Target: bacterial acyl carrier protein, with the sequence MPTLFERVRDVIVAQLKVKPEEVTPESHLIDDLRADSLDIVDLTIALEEAFSGDAEFEITEEDAENIRTVQDIIDFLREKGVPGD

Starting antibody Fv, numbered sequentially along each chain: VH: EVQLVQSGAEVKKPGESLKISCKGSGYNFSDDIIGWVRQMPGKGLEWMGYIDIDFSIIRYSEKFKVQVTISADKSISTAYLQWSSLKASDTAMYYCARLYISFDRGRYYDVWGQGTLVTVSS VL: DIVMTQTPLSLSVTPGQPASISCRSSQSLVRSRGITLLHWYLQKPGQSPQLLIYEASKRFSGVPDRFSGSGSGTDFTLKISRVEAEDVGVYYCMQMLQYPFTFGQGTKVEIK

All structures, and every gain, loss or lack of change in binding, were computed rather than measured.

## Candidate 1: VH Asp54Lys

VH Asp54, in CDR-H2, had no stable contact with the target. Following Asp54Lys, the binder was predicted to bind more strongly, and this candidate became the parent. Lys54 formed no lasting contact either, so the gain may have come from removing a negative charge near an acidic target.

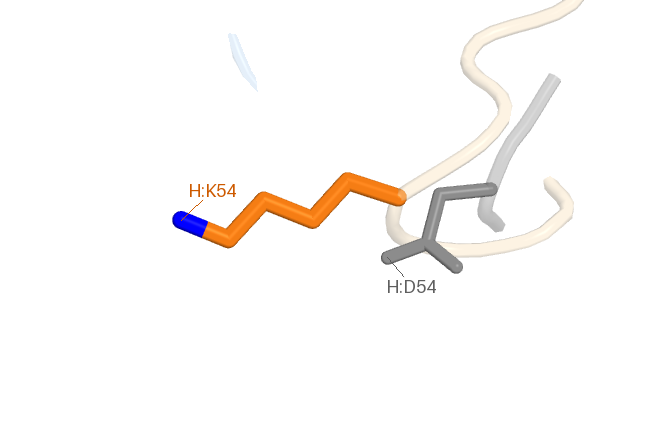
VH Asp54Lys, with the old side chain gray and the new one orange; target residues, otherwise blue, are too distant to appear. These views use one predicted model apiece and draw its polar contacts as dashes; the description keeps to bonds found in a majority of the models.

## Candidate 2: VL Arg31Phe

VL Arg31, in CDR-L1, formed a salt bridge with target Asp42. With Arg31Phe included, the binder was expected to track the parent closely, and the mutation was not kept. The ring lay against Asp42, while VL Phe101 lost contact with target Leu38. The salt bridge appeared replaceable.

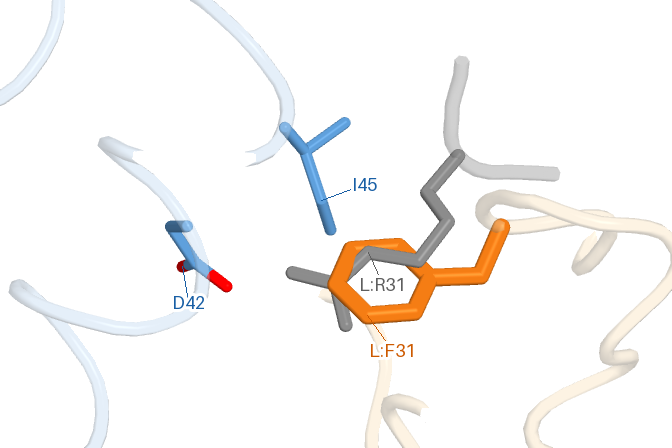
VL Arg31Phe beside target Asp42 and Ile45.

## Candidate 3: VH Phe55Leu/Ile101Arg/Arg107Glu

VH Phe55 in CDR-H2 touched target Ile30, Asp36 and Ser37. In CDR-H3, VH Ile101 met target Ser37 and Leu38, while VH Arg107 touched Leu38 and paired with target Asp42. In the predictions, this variant seemed to bind far less strongly than the parent, and it was dropped. No reliable bound structure emerged. Putting charge beside Leu38 and an acid near Asp42 could both have hurt, but no mutation could be singled out.

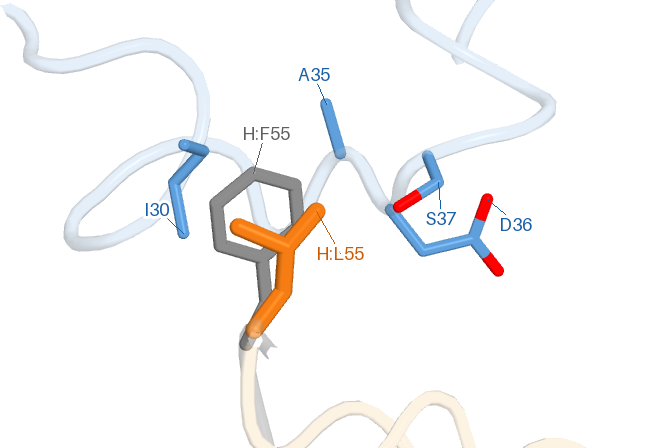
VH Phe55Leu overlaid on the parent's pose, with target Ile30, Ala35, Asp36 and Ser37.

## Candidate 4: VH Leu99Glu

VH Leu99, in CDR-H3, rested against target Leu38. When it came to Leu99Glu, predicted binding got much worse, and the parent stayed. The variant could not be placed on the target with confidence. Burying a carboxylate against leucine probably cost it its surrounding water without offering a polar partner.

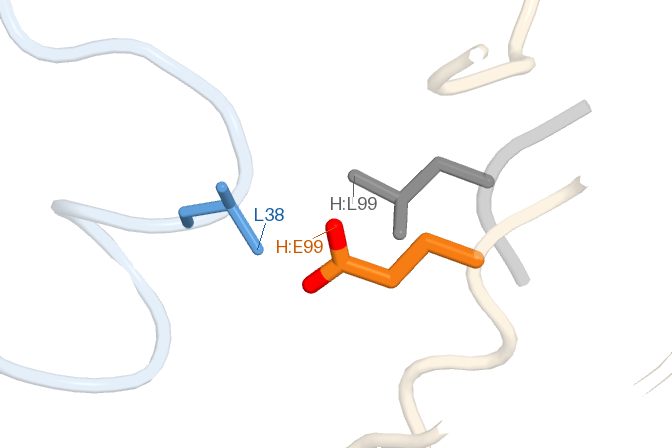
VH Leu99Glu beside target Leu38.

## Candidate 5: VL Ser32Lys

VL Ser32, in CDR-L1, only grazed target Ile45 and Glu49. Following Ser32Lys, modelled binding was about as strong as before, so serine remained. The lysine lay against both residues and formed a salt bridge with Glu49. VL Arg33 also paired with target Glu58, and VH Ile101 shifted from target Ser37 to Val41. The new ion pairs may have added little because water competes for exposed charges.

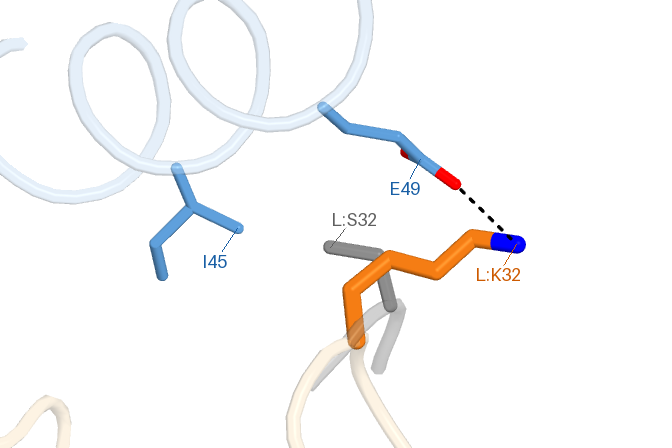
VL Ser32Lys with target Ile45 and Glu49.

## Candidate 6: VH Leu99Ile

The parent still had VH Leu99 against target Leu38. With Leu99Ile included, the binder was predicted to outbind the parent, and it took its place. Ile99 retained the contact, and VH Ile33 now reached Leu38 too. VH Arg105 gained contact with target Val41 and a hydrogen bond to target Thr44, as VH Phe103 left both and VH Ile101 left target Ser37. Branching nearer the backbone probably adjusted the loop's fit while keeping the site hydrophobic.

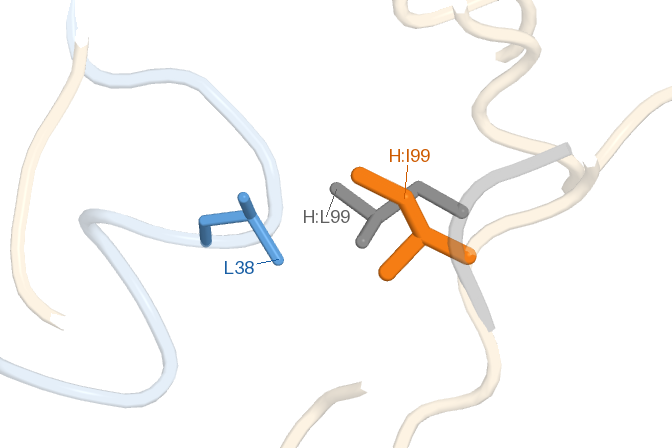
VH Leu99Ile beside target Leu38.

## Candidate 7: VH Ile33Val/Asp52Asn/Arg59Ile

VH Ile33 in CDR-H1 touched target Leu38. In CDR-H2, VH Asp52 sat against target Asp36 and hydrogen-bonded to target Ser37, while VH Arg59 bonded to the target's Arg34 backbone and formed salt bridges with its Asp36 and Asp39. As modelled, this variant seemed to bind far more weakly than the parent and was discarded. Its binding geometry was uncertain. Losing the arginine's salt bridges was a plausible cause, though the other mutations may have contributed.

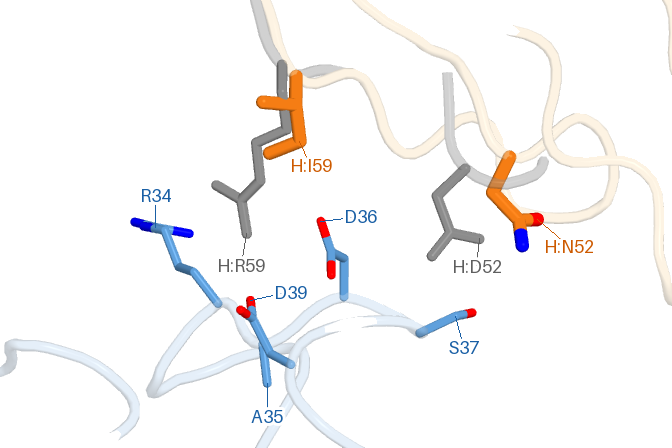
VH Asp52Asn/Arg59Ile overlaid on the parent's pose, with target Arg34, Ala35, Asp36, Ser37 and Asp39.

## Candidate 8: VL Ser32Asp

In this parent, VL Ser32 hydrogen-bonded to target Glu49. As for Ser32Asp, computed binding stayed about where it was, and the parent was retained. Aspartate touched Glu49 without that bond. Tolerance of either charge suggested that this position contributed little.

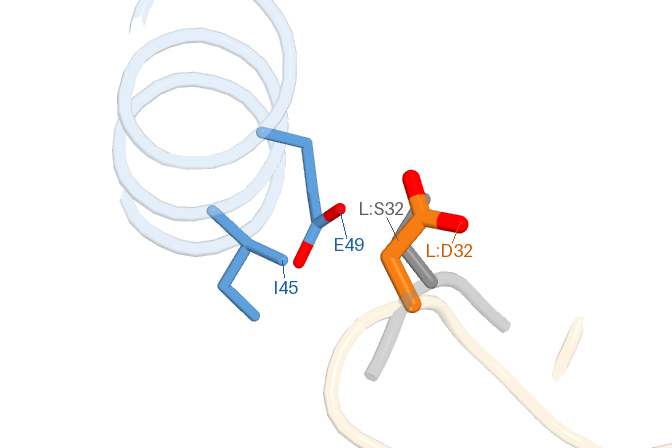
VL Ser32Asp with target Ile45 and Glu49.

## Candidate 9: VH Ile57Arg/Arg107Tyr and VL Tyr99Ile

VH Ile57 in CDR-H2 touched target Asp36, and VH Arg107 met target Leu38 and paired with target Asp42. VL Tyr99 in CDR-L3 had no persistent contact. Following these mutations, the binder was predicted to bind more strongly, and all three passed into the new parent.

VH Arg57 hydrogen-bonded to the target backbone at Ile30 and Arg34 and lay along Arg34 and Asp36. VH Tyr107 covered target Leu38, Val41 and Asp42, replacing the salt bridge with a hydrogen bond. VL Ile99 stayed out of steady contact, VL Arg33 lost target Glu58, and VL Phe101 eased away from Leu38. The backbone bonds and broader aromatic contact were likely contributors, but neither was tested alone.

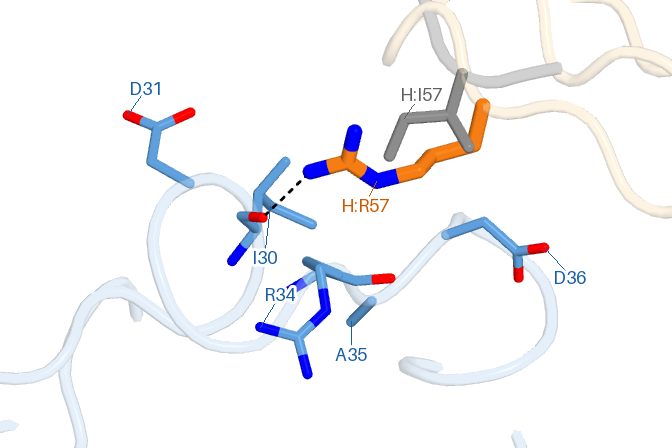
VH Ile57Arg with target Ile30, Asp31, Arg34, Ala35 and Asp36.

## Candidate 10: VH Asp52Glu

VH Asp52 hydrogen-bonded to the backbone and side chain of target Ser37, despite the like charge of target Asp36 nearby. With Asp52Glu included, the binder was expected to underperform the parent, so aspartate stayed. Glutamate preserved those bonds and remained near Asp36, but VH Phe55 lost contact with Asp36 and Ser37. The longer side chain probably disturbed its neighbour's fit.

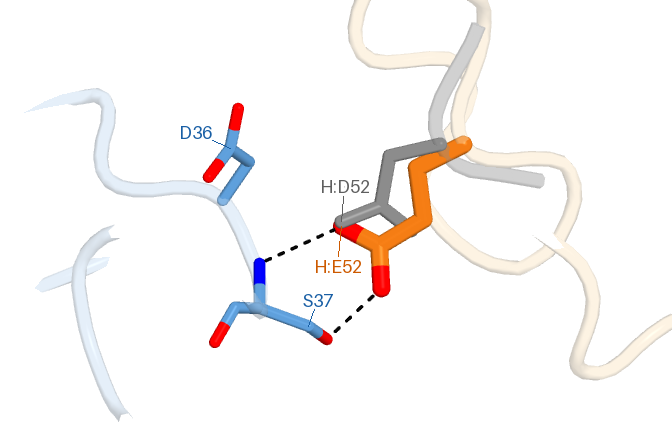
VH Asp52Glu with target Asp36 and Ser37.

## Candidate 11: VL Phe101Asp

VL Phe101, in CDR-L3, now only brushed target Leu38. The Phe101Asp variant seemed, by prediction, to bind about as strongly as the parent and was not adopted. Aspartate made no consistent target contact, and presumably lay too far out for its charge to matter.

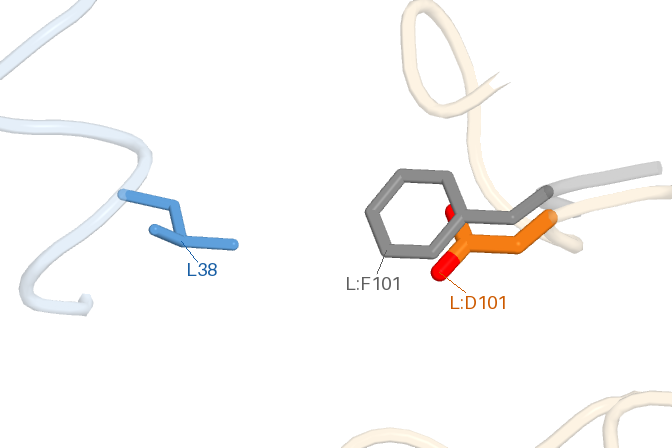
VL Phe101Asp with target Leu38.

## Candidate 12: VL Ser32Met

VL Ser32 lay against target Glu49. When it came to Ser32Met, predicted binding hardly moved, and the parent stood. Methionine reached target Ala46 as well as Glu49, but the extra contact was perhaps too exposed to help.

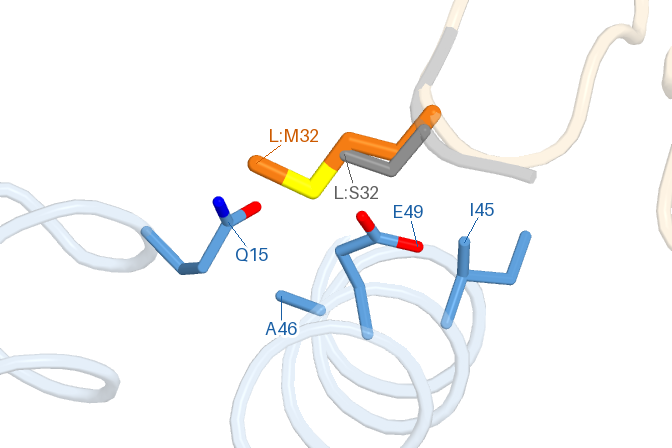
VL Ser32Met with target Gln15, Ile45, Ala46 and Glu49.

## Candidate 13: VH Ile99Val

VH Ile99 pressed against target Leu38. Following Ile99Val, computed binding was about as strong as before, and isoleucine was kept. The shorter valine only skimmed Leu38. Both residues branch at the beta carbon, which suggested that shape mattered more here than reach.

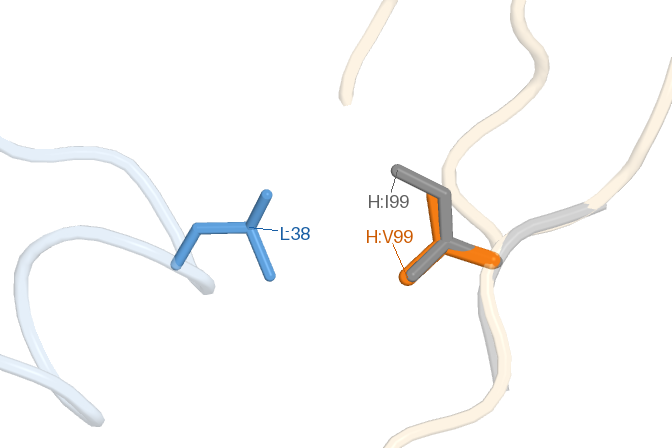
VH Ile99Val beside target Leu38.

## Candidate 14: VH Ile33Leu/Arg105Gly/Tyr107Leu

VH Ile33 touched target Leu38, and VH Tyr107 covered target Leu38, Val41 and Asp42. VH Arg105, in CDR-H3, lay across the target's Val41 and Ile45, hydrogen-bonded to its Thr44 and paired with its Glu48 and Glu58. With these mutations included, the binder was predicted to fall behind the parent, and none was kept.

VH Leu33 merely grazed target Ser37, VH Gly105 lost the polar links, and VH Leu107 held only Leu38. VH Ile99, VH Ile101 and VL Arg31 also lost hydrophobic contacts. VH Phe103 reached target Thr44, Thr60 and Glu61, apparently without making up the difference. Each mutation's share remained unknown.

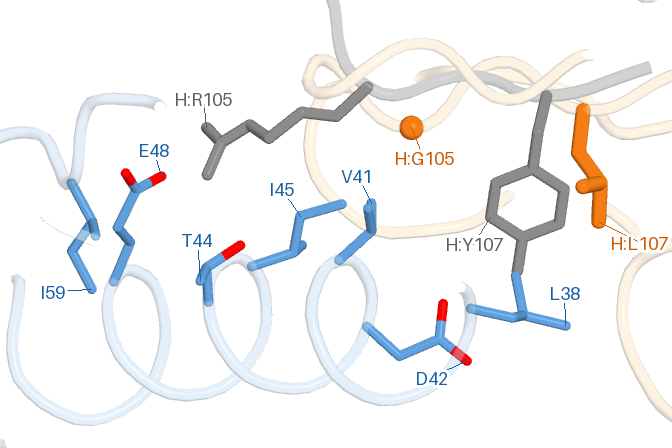
VH Arg105Gly/Tyr107Leu with target Leu38, Val41, Asp42, Thr44, Ile45, Glu48 and Ile59.

## Candidate 15: VH Lys54Leu

VH Lys54 made only glancing contact with target Ser37. In the model, the Lys54Leu variant seemed to bind about as strongly as the parent, so lysine remained. Leucine touched Ser37 just as lightly. The earlier gain here therefore probably reflected losing aspartate more than adding a positive charge.

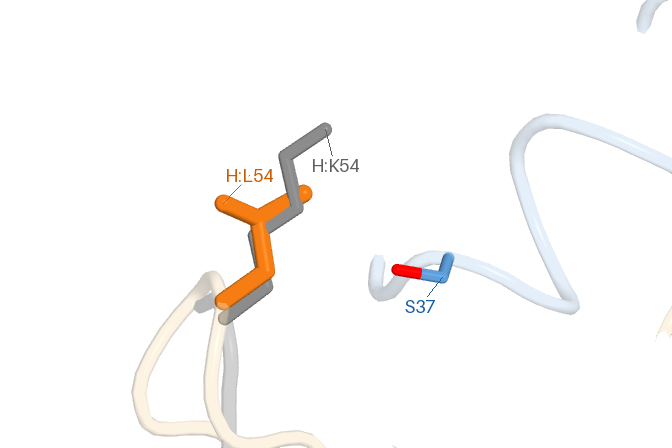
VH Lys54Leu beside target Ser37.

## Candidate 16: VL Phe101Leu

VL Phe101 was still just within reach of target Leu38. As for Phe101Leu, expected binding stayed roughly level, and the mutation was left out. Leucine had no stable target contact, and VL Arg33 lay less closely against target Glu48. The aromatic ring again appeared dispensable.

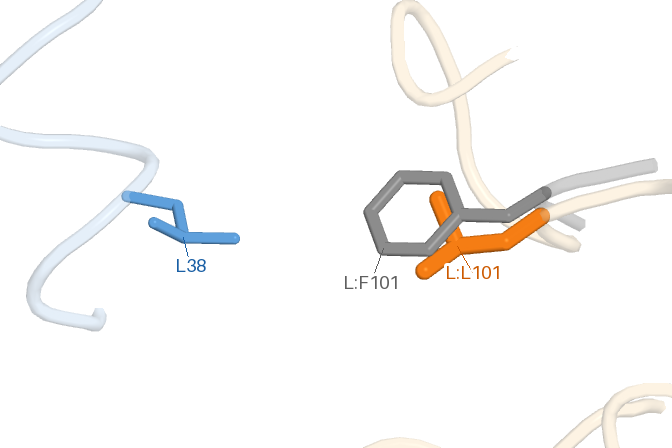
VL Phe101Leu with target Leu38.

## Best design and target preferences

Candidate 9 was the best overall, with far stronger predicted binding than the starting design. It carried VH Asp54Lys/Ile57Arg/Leu99Ile/Arg107Tyr and VL Tyr99Ile.

Its sequence: VH: EVQLVQSGAEVKKPGESLKISCKGSGYNFSDDIIGWVRQMPGKGLEWMGYIDIKFSRIRYSEKFKVQVTISADKSISTAYLQWSSLKASDTAMYYCARIYISFDRGYYYDVWGQGTLVTVSS VL: DIVMTQTPLSLSVTPGQPASISCRSSQSLVRSRGITLLHWYLQKPGQSPQLLIYEASKRFSGVPDRFSGSGSGTDFTLKISRVEAEDVGVYYCMQMLQIPFTFGQGTKVEIK

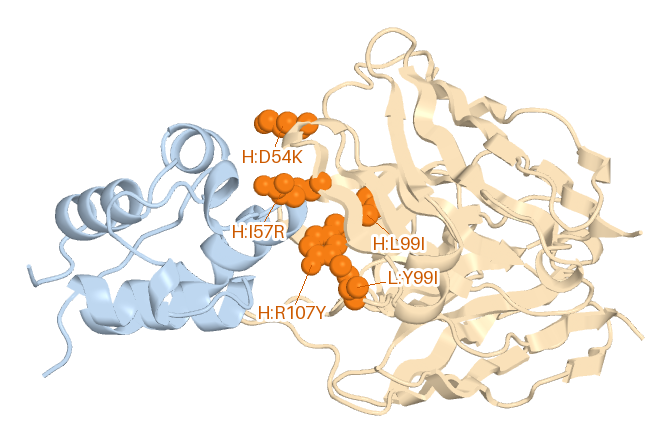
The whole final complex, with the target pale blue, the binder pale orange and side chains that differ from the start as orange spheres.

The predictions favored hydrophobic side chains around target Leu38 and Val41, supplied by VH Ile33, Tyr50, Ile99, Ile101 and Tyr107, with isoleucine or valine at VH 99. Around this patch, they favored arginines able to reach the target's acids and backbone: VH Arg59 for Asp36 and Asp39, VH Arg105 for Glu48 and Glu58, and VH Arg57 for the Ile30 and Arg34 backbone. Except at VH 99, those preferences rested on modelled contacts and combined mutations. At VH 52, the short aspartate suited target Ser37, with VH Phe55 alongside, while VH 54 accepted lysine or leucine.

The predictions argued against an acid at VH 54 or 99, a longer acid at VH 52, and combinations that stripped the VH arginines and nearby hydrophobic contacts. VL 31, 32 and 101 tolerated every substitution tried, but none improved predicted binding.